Interviewer: The target is a WGR domain-containing protein from Methylobacteriaceae, possibly just one domain of it: MDVNRLDETEAVLARTDRAWRSEMVRLYGPDGVLRFGYRCEGRGEDGTPVRQAFEARQHAIASWRRERRAQA

The starting design is an 85-residue minibinder: MDEELKKLILELLAFFFNLIKQFIRSRKGGNGKSISKEKIKRKFHVEYVVAMDESKNPKERRILERIFKKFSKIFNFIIEKIEEQ

Folding the sequences together gives this model.
């Protein structure tokens, strides 16, 4: 179901974003996402939990954009 | 404030109020698809995440964060008032 697919991508996006934000706060403190999340630190180094979370988040955003466009 | 950011903010306001209307209608109608407060909060969060990811600079991100924090507080207040009824 197309509506169900969009809901699924929203859930994955929210979950992966929370995981990525948690890593940024753990590493850089409460303001870590705003200060560093949209810089190279937010992408993280190869093989780190930040990199894993970032890649999952970016994939989730791309999936959501595809579903939103498909239902437009 | 630049015109692109202003337009984005106005679109977010419209989106926010449409979500509130959907929630109220789902409670009043008592039929059709009910939309939970958790699903509405998630849709709101997703729009925030995407807006932040598309932002161009730290100033825009701080403005967006403040706006979304205020909308989130307003939404939570409205939800609580509706659920008290």
């Amino acid at each position: 179901m197309d509506v169900n697919r969009l809901d699924e991508t929203e859930a994955v996006l929210a979950r992966t974003d929370r995981a990525w934000r948690s890593e940024m706060v753990r590493l850089y403190g409460p303001d870590g996402v705003l200060r560093f999340g949209y810089r190279c630190e937010g992408r993280g180094e190869d093989g780190t939990p930040v990199r894993q979370a970032f890649e999952a988040r970016q994939h989730a955003i791309a999936s959501w954009r595809r579903e939103r466009r498909a239902q437009a | 404030m630049d015109e692109e950011l202003k337009k984005l903010i106005l679109e977010l306001l419209a989106f926010f109020f449409n979500l509130i209307k959907q929630f109220i209608r789902s409670r009043k109608g008592g039929n059709g698809k009910s939309i939970s407060k958790e699903k509405i909060k998630r849709k709101f969060h997703v729009e925030y995440v995407v807006a932040m990811d598309e932002s161009k600079n730290p100033k825009e991100r701080r403005i967006l964060e403040r706006i979304f924090k205020k909308f989130s507080k307003i939404f939570n207040f409205i939800i609580e008032k509706i659920e008290e009824q």

Where do they meet?

Designer: The binder's second helix lies across a mostly helical face of the target, where Leu13, Ile61 and Trp64 offer nonpolar surface, acids include Asp7, Glu10 and Asp17, and bases include Arg57 and Arg65. Its third helix reaches the target's Leu34 and Tyr38. Every structure and binding outcome here is computed, and none is measured. Each variant swaps binder residues in the running best, and only an improvement is carried forward.

Interviewer: Briefly: leucine in place of Arg42, tyrosine in place of Lys43, alanine in place of Val46, and binding?

Designer: They impair it, as predicted from the structure. Leu42 only grazes the target. Tyr43 reaches the target's Trp64 and Arg68 but gives up lysine's salt bridges to Asp7 and Glu10, while little Ala46 loses Glu10 and Leu13. Any of these losses could matter.

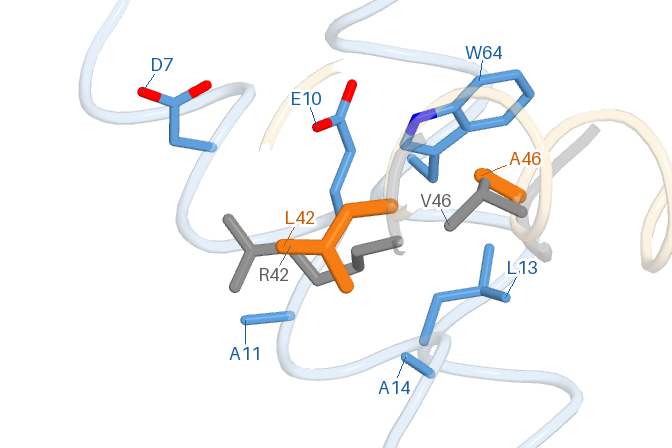
Leucine at 42 and alanine at 46 near the target's Glu10, Leu13 and Trp64, with old side chains gray, new ones orange and target residues blue. Each close-up shows one of several predicted models, with close polar atoms joined by dashes; the text follows the consensus of the predictions, so the two can differ.

Interviewer: With tryptophan in place of Arg42 and isoleucine in place of Met52, does the binder attach better?

Designer: No, the prediction is about as before. Trp42 keeps the target's Ala11 but loses Glu10 and Ala14, and Ile52 rests on Tyr38 as methionine does. Salt bridges rearrange elsewhere, perhaps compensating.

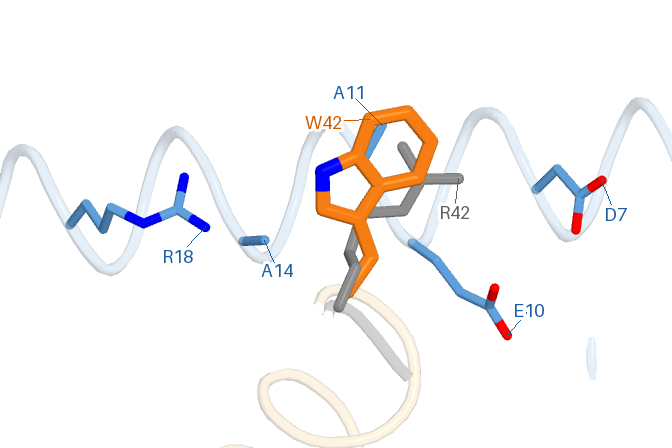
Tryptophan at 42 near the target's Glu10, Ala11 and Ala14.

Interviewer: How do isoleucine in place of Phe17, asparagine in place of Ser26 and phenylalanine in place of His45 affect the favourability of binding?

Designer: It is essentially unaffected in the model. Positions 17 and 26 have no lasting target contact. Phe45 lies against the target's Ala14 and Asp17, apparently trading histidine's hydrogen bond to Asp17 for packing.

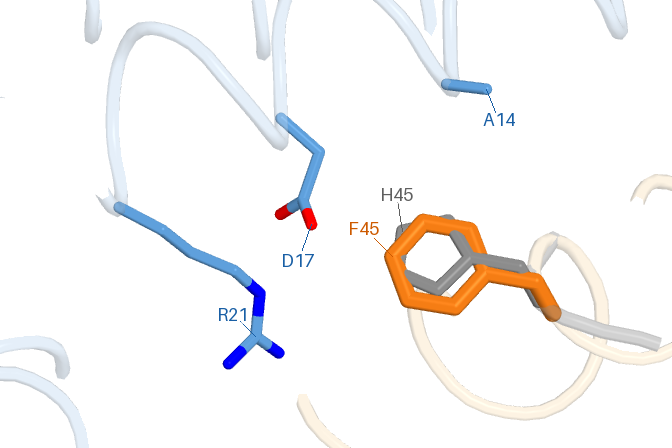
Phenylalanine at 45 near the target's Ala14, Asp17 and Arg21.

Interviewer: Leucine in place of Val46, alanine in place of Met52, tyrosine in place of Asp53: the effect on binding?

Designer: They greatly impair predicted binding, leaving no reliable pose. In the running best, these positions cover the target's Leu13 and Trp64, touch Tyr38 and pair with Arg57, respectively. Crowding or lost charge pairing could be responsible.

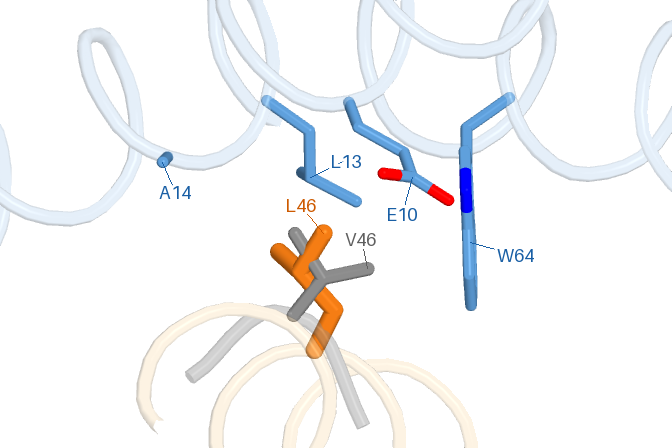
Leucine at 46 with the target's Glu10, Leu13 and Trp64.

Interviewer: Is attachment better with isoleucine in place of Lys33, methionine in place of Val49 and glutamate in place of Asp53?

Designer: No, it is predicted to attach less well. Position 33 stays off the interface. Met49 keeps the target's Leu13 and Asp17 and extends to Arg57 and Ile61, while Glu53 preserves the Arg57 salt bridge. These contacts don't explain the decline.

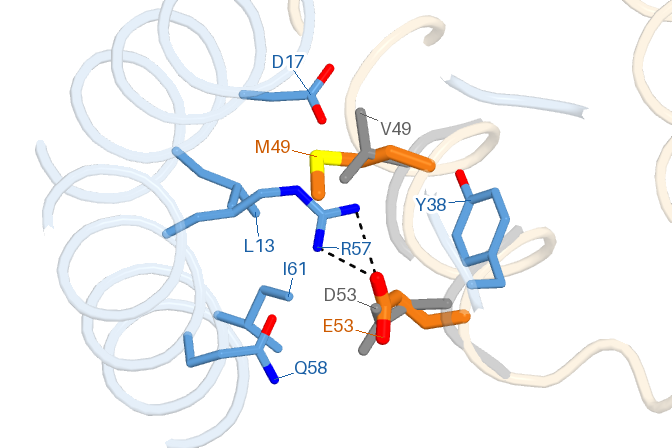
Methionine at 49 and glutamate at 53 near the target's Leu13, Arg57 and Ile61.

Interviewer: What happens to favourability with arginine in place of both Lys39 and Tyr48?

Designer: The computed value stays about level. Arg39 retains the salt bridge to the target's Asp7, so either base seems to serve. Arg48 brings a like charge near the target's Arg21, which tyrosine only brushes, without evident cost.

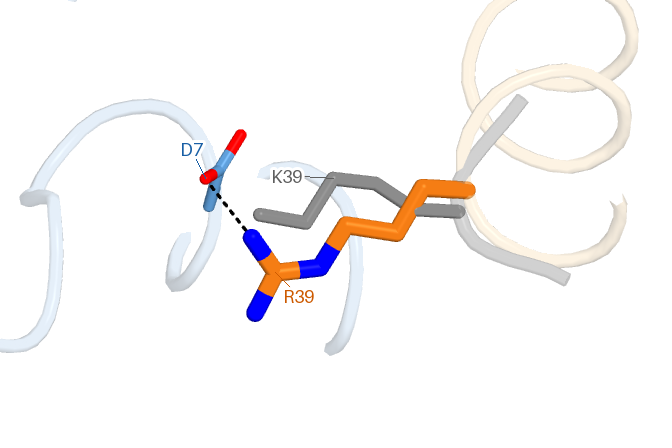
Arginine at 39 beside the target's Asp7.

Interviewer: Methionine in place of Glu47, phenylalanine in place of Val49, glutamine in place of Glu54, and binding?

Designer: They impair it in the prediction. Met47 still touches the target's Trp64, but neutral Gln54 loses the Arg65 salt bridge, and Phe49 leaves Leu13 for Arg21. The binder's His45 also loses its hydrogen bond. The ring may fit valine's space poorly.

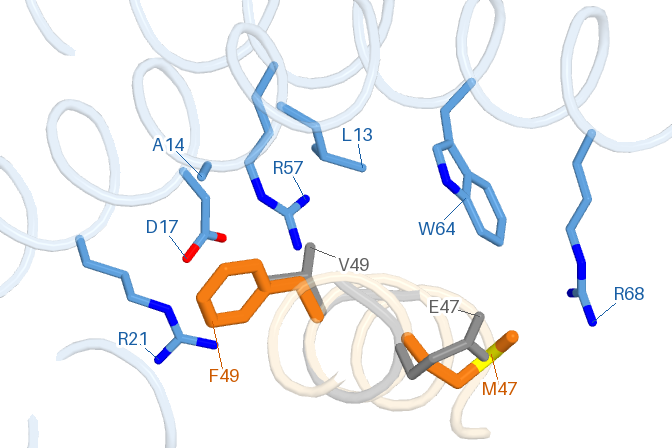
Phenylalanine at 49 and methionine at 47 near the target's Leu13, Arg21 and Trp64.

Interviewer: Does it attach better with glutamine in place of Lys43 and isoleucine in place of Val46?

Designer: No, modelled attachment weakens. Ile46 keeps valine's partners, whereas Gln43 replaces salt bridges to the target's Asp7 and Glu10 with a hydrogen bond to Glu10. The lost charge is a plausible cause, though the swaps aren't separated.

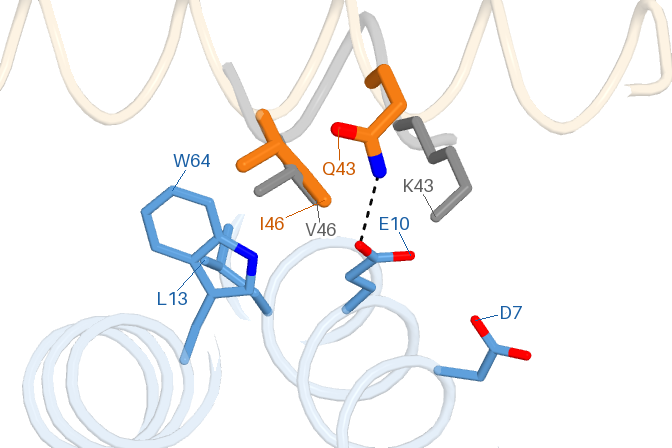
Isoleucine at 46 and glutamine at 43 near the target's Asp7, Glu10 and Trp64.

Interviewer: How does favourability respond to histidine in place of Arg42 and leucine in place of Val49?

Designer: It is predicted to fall steeply. His42 loses the target's Ala11 and Ala14. Both Leu49 and the binder's Val46 lose the target's Leu13, and His45 loses its bond to Asp17, suggesting that the helix sits less snugly.

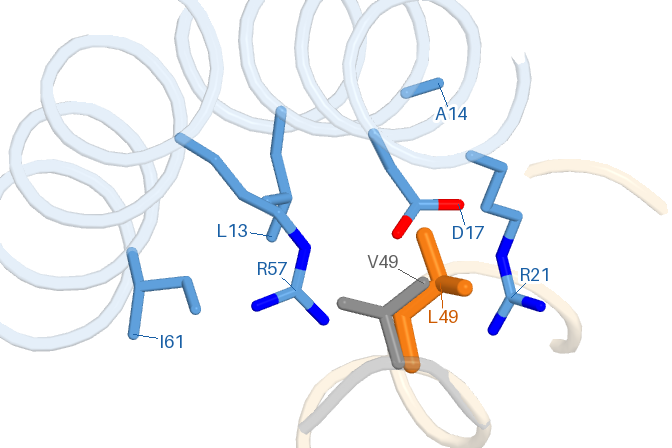
Leucine at 49 near the target's Leu13 and Asp17.

Interviewer: Briefly: glycine in place of Ser34, lysine in place of Glu60, and binding?

Designer: No real effect is predicted. Neither the loop position 34 nor position 60 in the third helix holds a steady target contact, before or after.

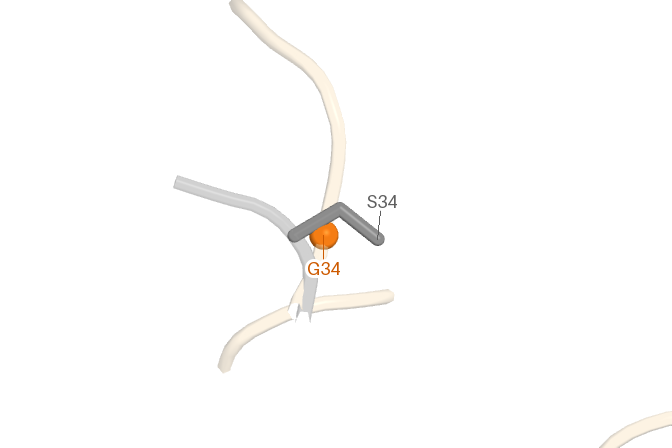
Glycine at 34, with no target residue close enough to draw.

Interviewer: With tyrosine in place of His45 and leucine in place of Glu65, does it attach better?

Designer: Yes, predicted attachment improves, and this becomes the running best. Tyr45 keeps histidine's contacts with the target's Ala14 and Asp17, adds packing on Arg18, and hydrogen-bonds to Arg21. Leu65 only skims the target's Leu34, which glutamate lies against. Tyrosine, combining a broad ring with a hydroxyl, seems the likelier contributor.

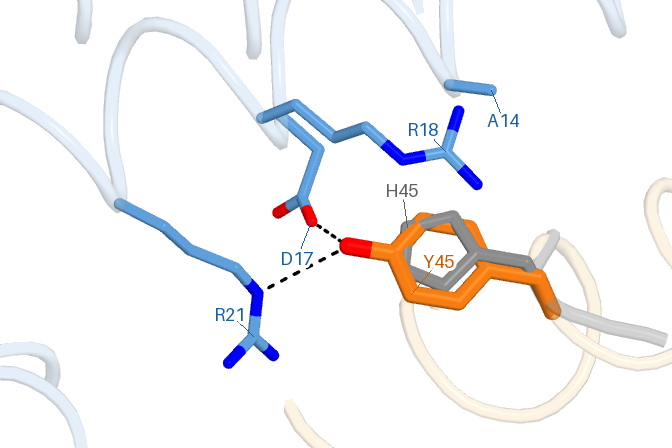
Tyrosine at 45 with the target's Ala14, Asp17, Arg18 and Arg21.

Interviewer: And favourability with asparagine in place of Lys43, tyrosine in place of Val46 and histidine in place of Val49?

Designer: It drops sharply in the prediction, and no dependable pose emerges. The charge facing the target's Asp7 and Glu10 goes, and rings replace the compact valines over Leu13, probably disturbing both pairing and fit.

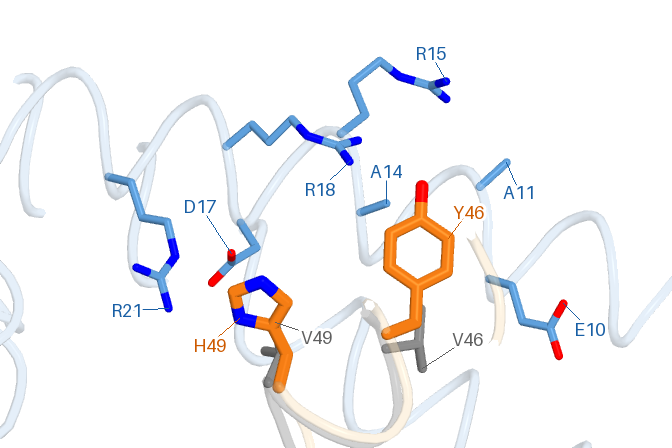
Tyrosine at 46 and histidine at 49, laid onto the earlier design's pose, near the target's Ala14, Asp17 and Arg18.

Interviewer: Tryptophan in place of Tyr48, valine in place of Arg61: the effect on binding?

Designer: Little effect is expected. Trp48 loses a marginal contact with the target's Arg21, and Val61 still meets Tyr38. The binder's Tyr45 loses its Arg21 bond, perhaps offset by new packing elsewhere.

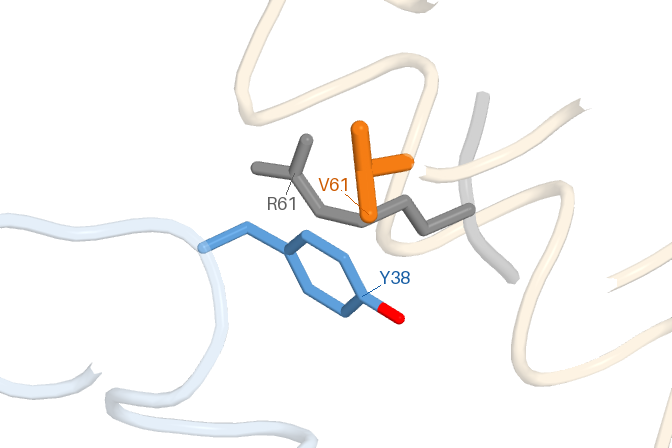
Valine at 61 beside the target's Tyr38.

Interviewer: Is attachment better with phenylalanine in place of Tyr45, leucine in place of Glu47 and lysine in place of Ile78?

Designer: No, it is modelled as weaker. Lacking the hydroxyl, Phe45 loses hydrogen bonds to the target's Asp17 and Arg21, along with packing on Ala14 and Arg18. Leu47 keeps Trp64 but cannot pair with Arg68 as glutamate does. Position 78 is off the interface, so the lost polar contacts are the likelier cause.

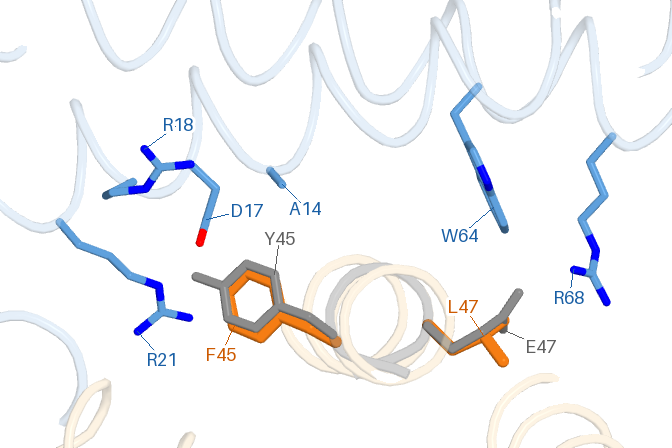
Phenylalanine at 45 and leucine at 47 near the target's Asp17, Arg21, Trp64 and Arg68.

Interviewer: How is favourability affected by tyrosine in place of Met52 and leucine in place of Asp53?

Designer: It goes down in the model. Tyr52 loses methionine's contact with the target's Tyr38. Leu53 forfeits the Arg57 salt bridge and a hydrogen bond to Gln58, consistent with that polar spot preferring an acid.

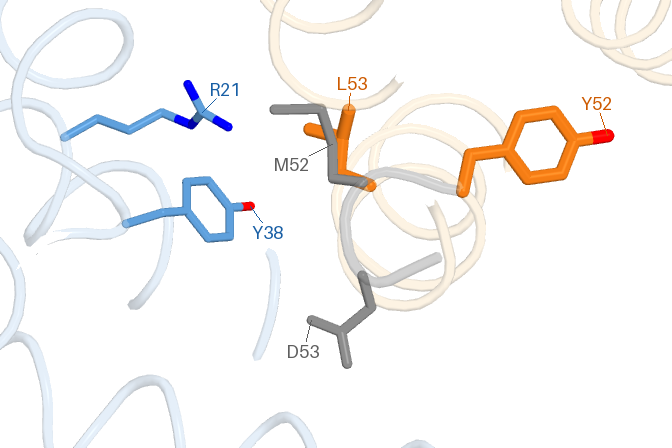
Leucine at 53 and tyrosine at 52, with the old binder laid onto the new pose, near the target's Arg21 and Tyr38.

Interviewer: Phenylalanine in place of Ser34, glutamate in place of both Asp53 and Leu65, and binding?

Designer: They improve predicted binding, giving a new running best. Phe34 makes no steady contact. The longer Glu53 keeps the target's Arg57 and Gln58 and also packs against Ile61. Restored Glu65 settles against the target's Leu34, as does the binder's Arg62, which now pairs with Asp31. Glu53 also appears in an earlier, weaker variant, so it cannot take sole credit.

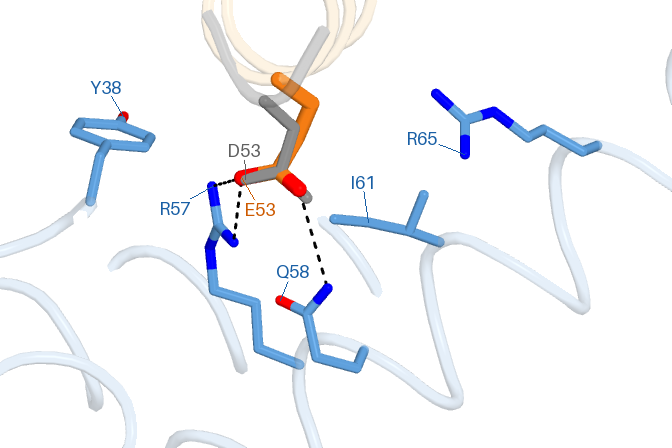
Glutamate at 53 with the target's Arg57, Gln58 and Ile61.

Interviewer: Does it attach better with leucine in place of Ala51 and glutamate in place of Arg66?

Designer: No, about as before, by prediction. Neither position engages the target steadily, and new contacts elsewhere with the target's Arg21 bring no net gain.

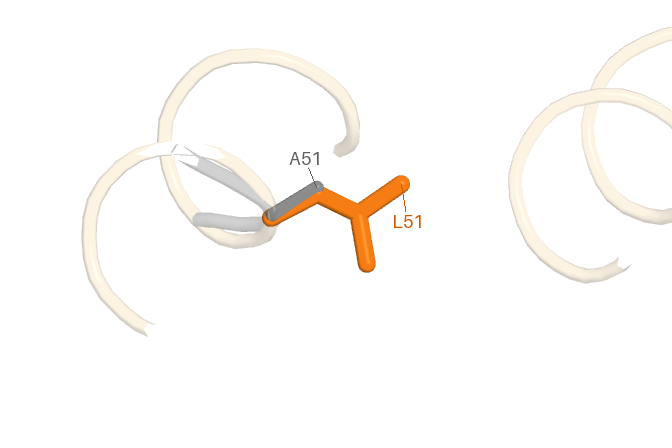
Leucine at 51, with no target residue within drawing range.

Interviewer: What about favourability with valine in place of Tyr48 and isoleucine in place of Arg61?

Designer: It is predicted to decline. Val48 loses a faint contact with the target's Arg21, and Ile61 keeps Tyr38. The cost may be indirect, since the binder's Tyr45 loses its bond to Arg21 and Arg62 its bridge to Asp31.

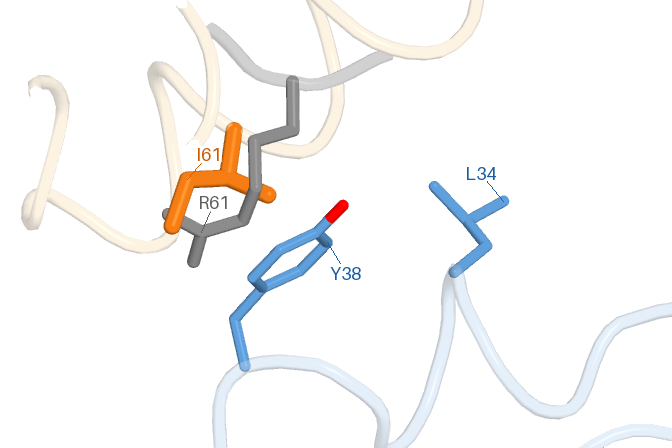
Isoleucine at 61 near the target's Leu34 and Tyr38.

Interviewer: Histidine in place of both Lys43 and Val49, proline in place of Arg62, and binding?

Designer: They severely impair predicted binding, and the pose shifts. His43 loses the salt bridges to the target's Asp7 and Glu10, and His49 leaves Leu13 and Asp17 for Trp20, Tyr38 and Arg57. Pro62 loses Asp31 and Leu34 and may distort its own helix.

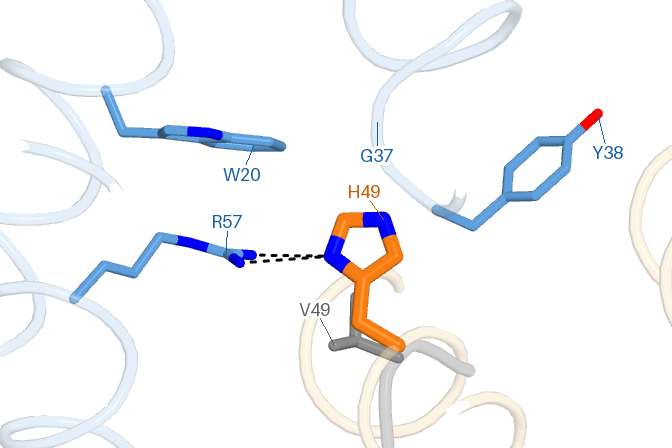
Histidine at 49, with the old binder laid onto the new pose, near the target's Trp20, Tyr38 and Arg57.

Interviewer: Which design is best overall?

Designer: The one carrying Phe34, Tyr45 and Glu53. It has a confidently modelled interface and is predicted to bind far better than the start: MDEELKKLILELLAFFFNLIKQFIRSRKGGNGKFISKEKIKRKFYVEYVVAMEESKNPKERRILERIFKKFSKIFNFIIEKIEEQ

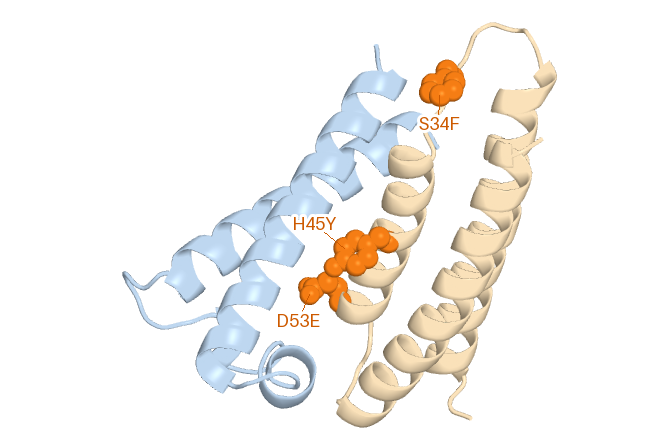
The final complex, target pale blue and binder pale orange, with side chains that differ from the start as orange spheres.

Interviewer: What does this target want from a binder?

Designer: The predictions favor a helix with compact valines at 46 and 49 over the target's Leu13, and tyrosine at 45 bonding to Asp17 and Arg21. Around that core they favor complementary charges: bases at 39 and 43 for the target's Asp7 and Glu10, acids at 47, 53 and 54 for its Arg68, Arg57 and Arg65, and arginine at 62 for its Asp31. The binder's Met52, Arg61 and Glu65 add packing on the target's Tyr38 and Leu34.

They argue against resizing either valine or removing the charge at 43 or 53. Every variant that does so fares worse, though always alongside other swaps.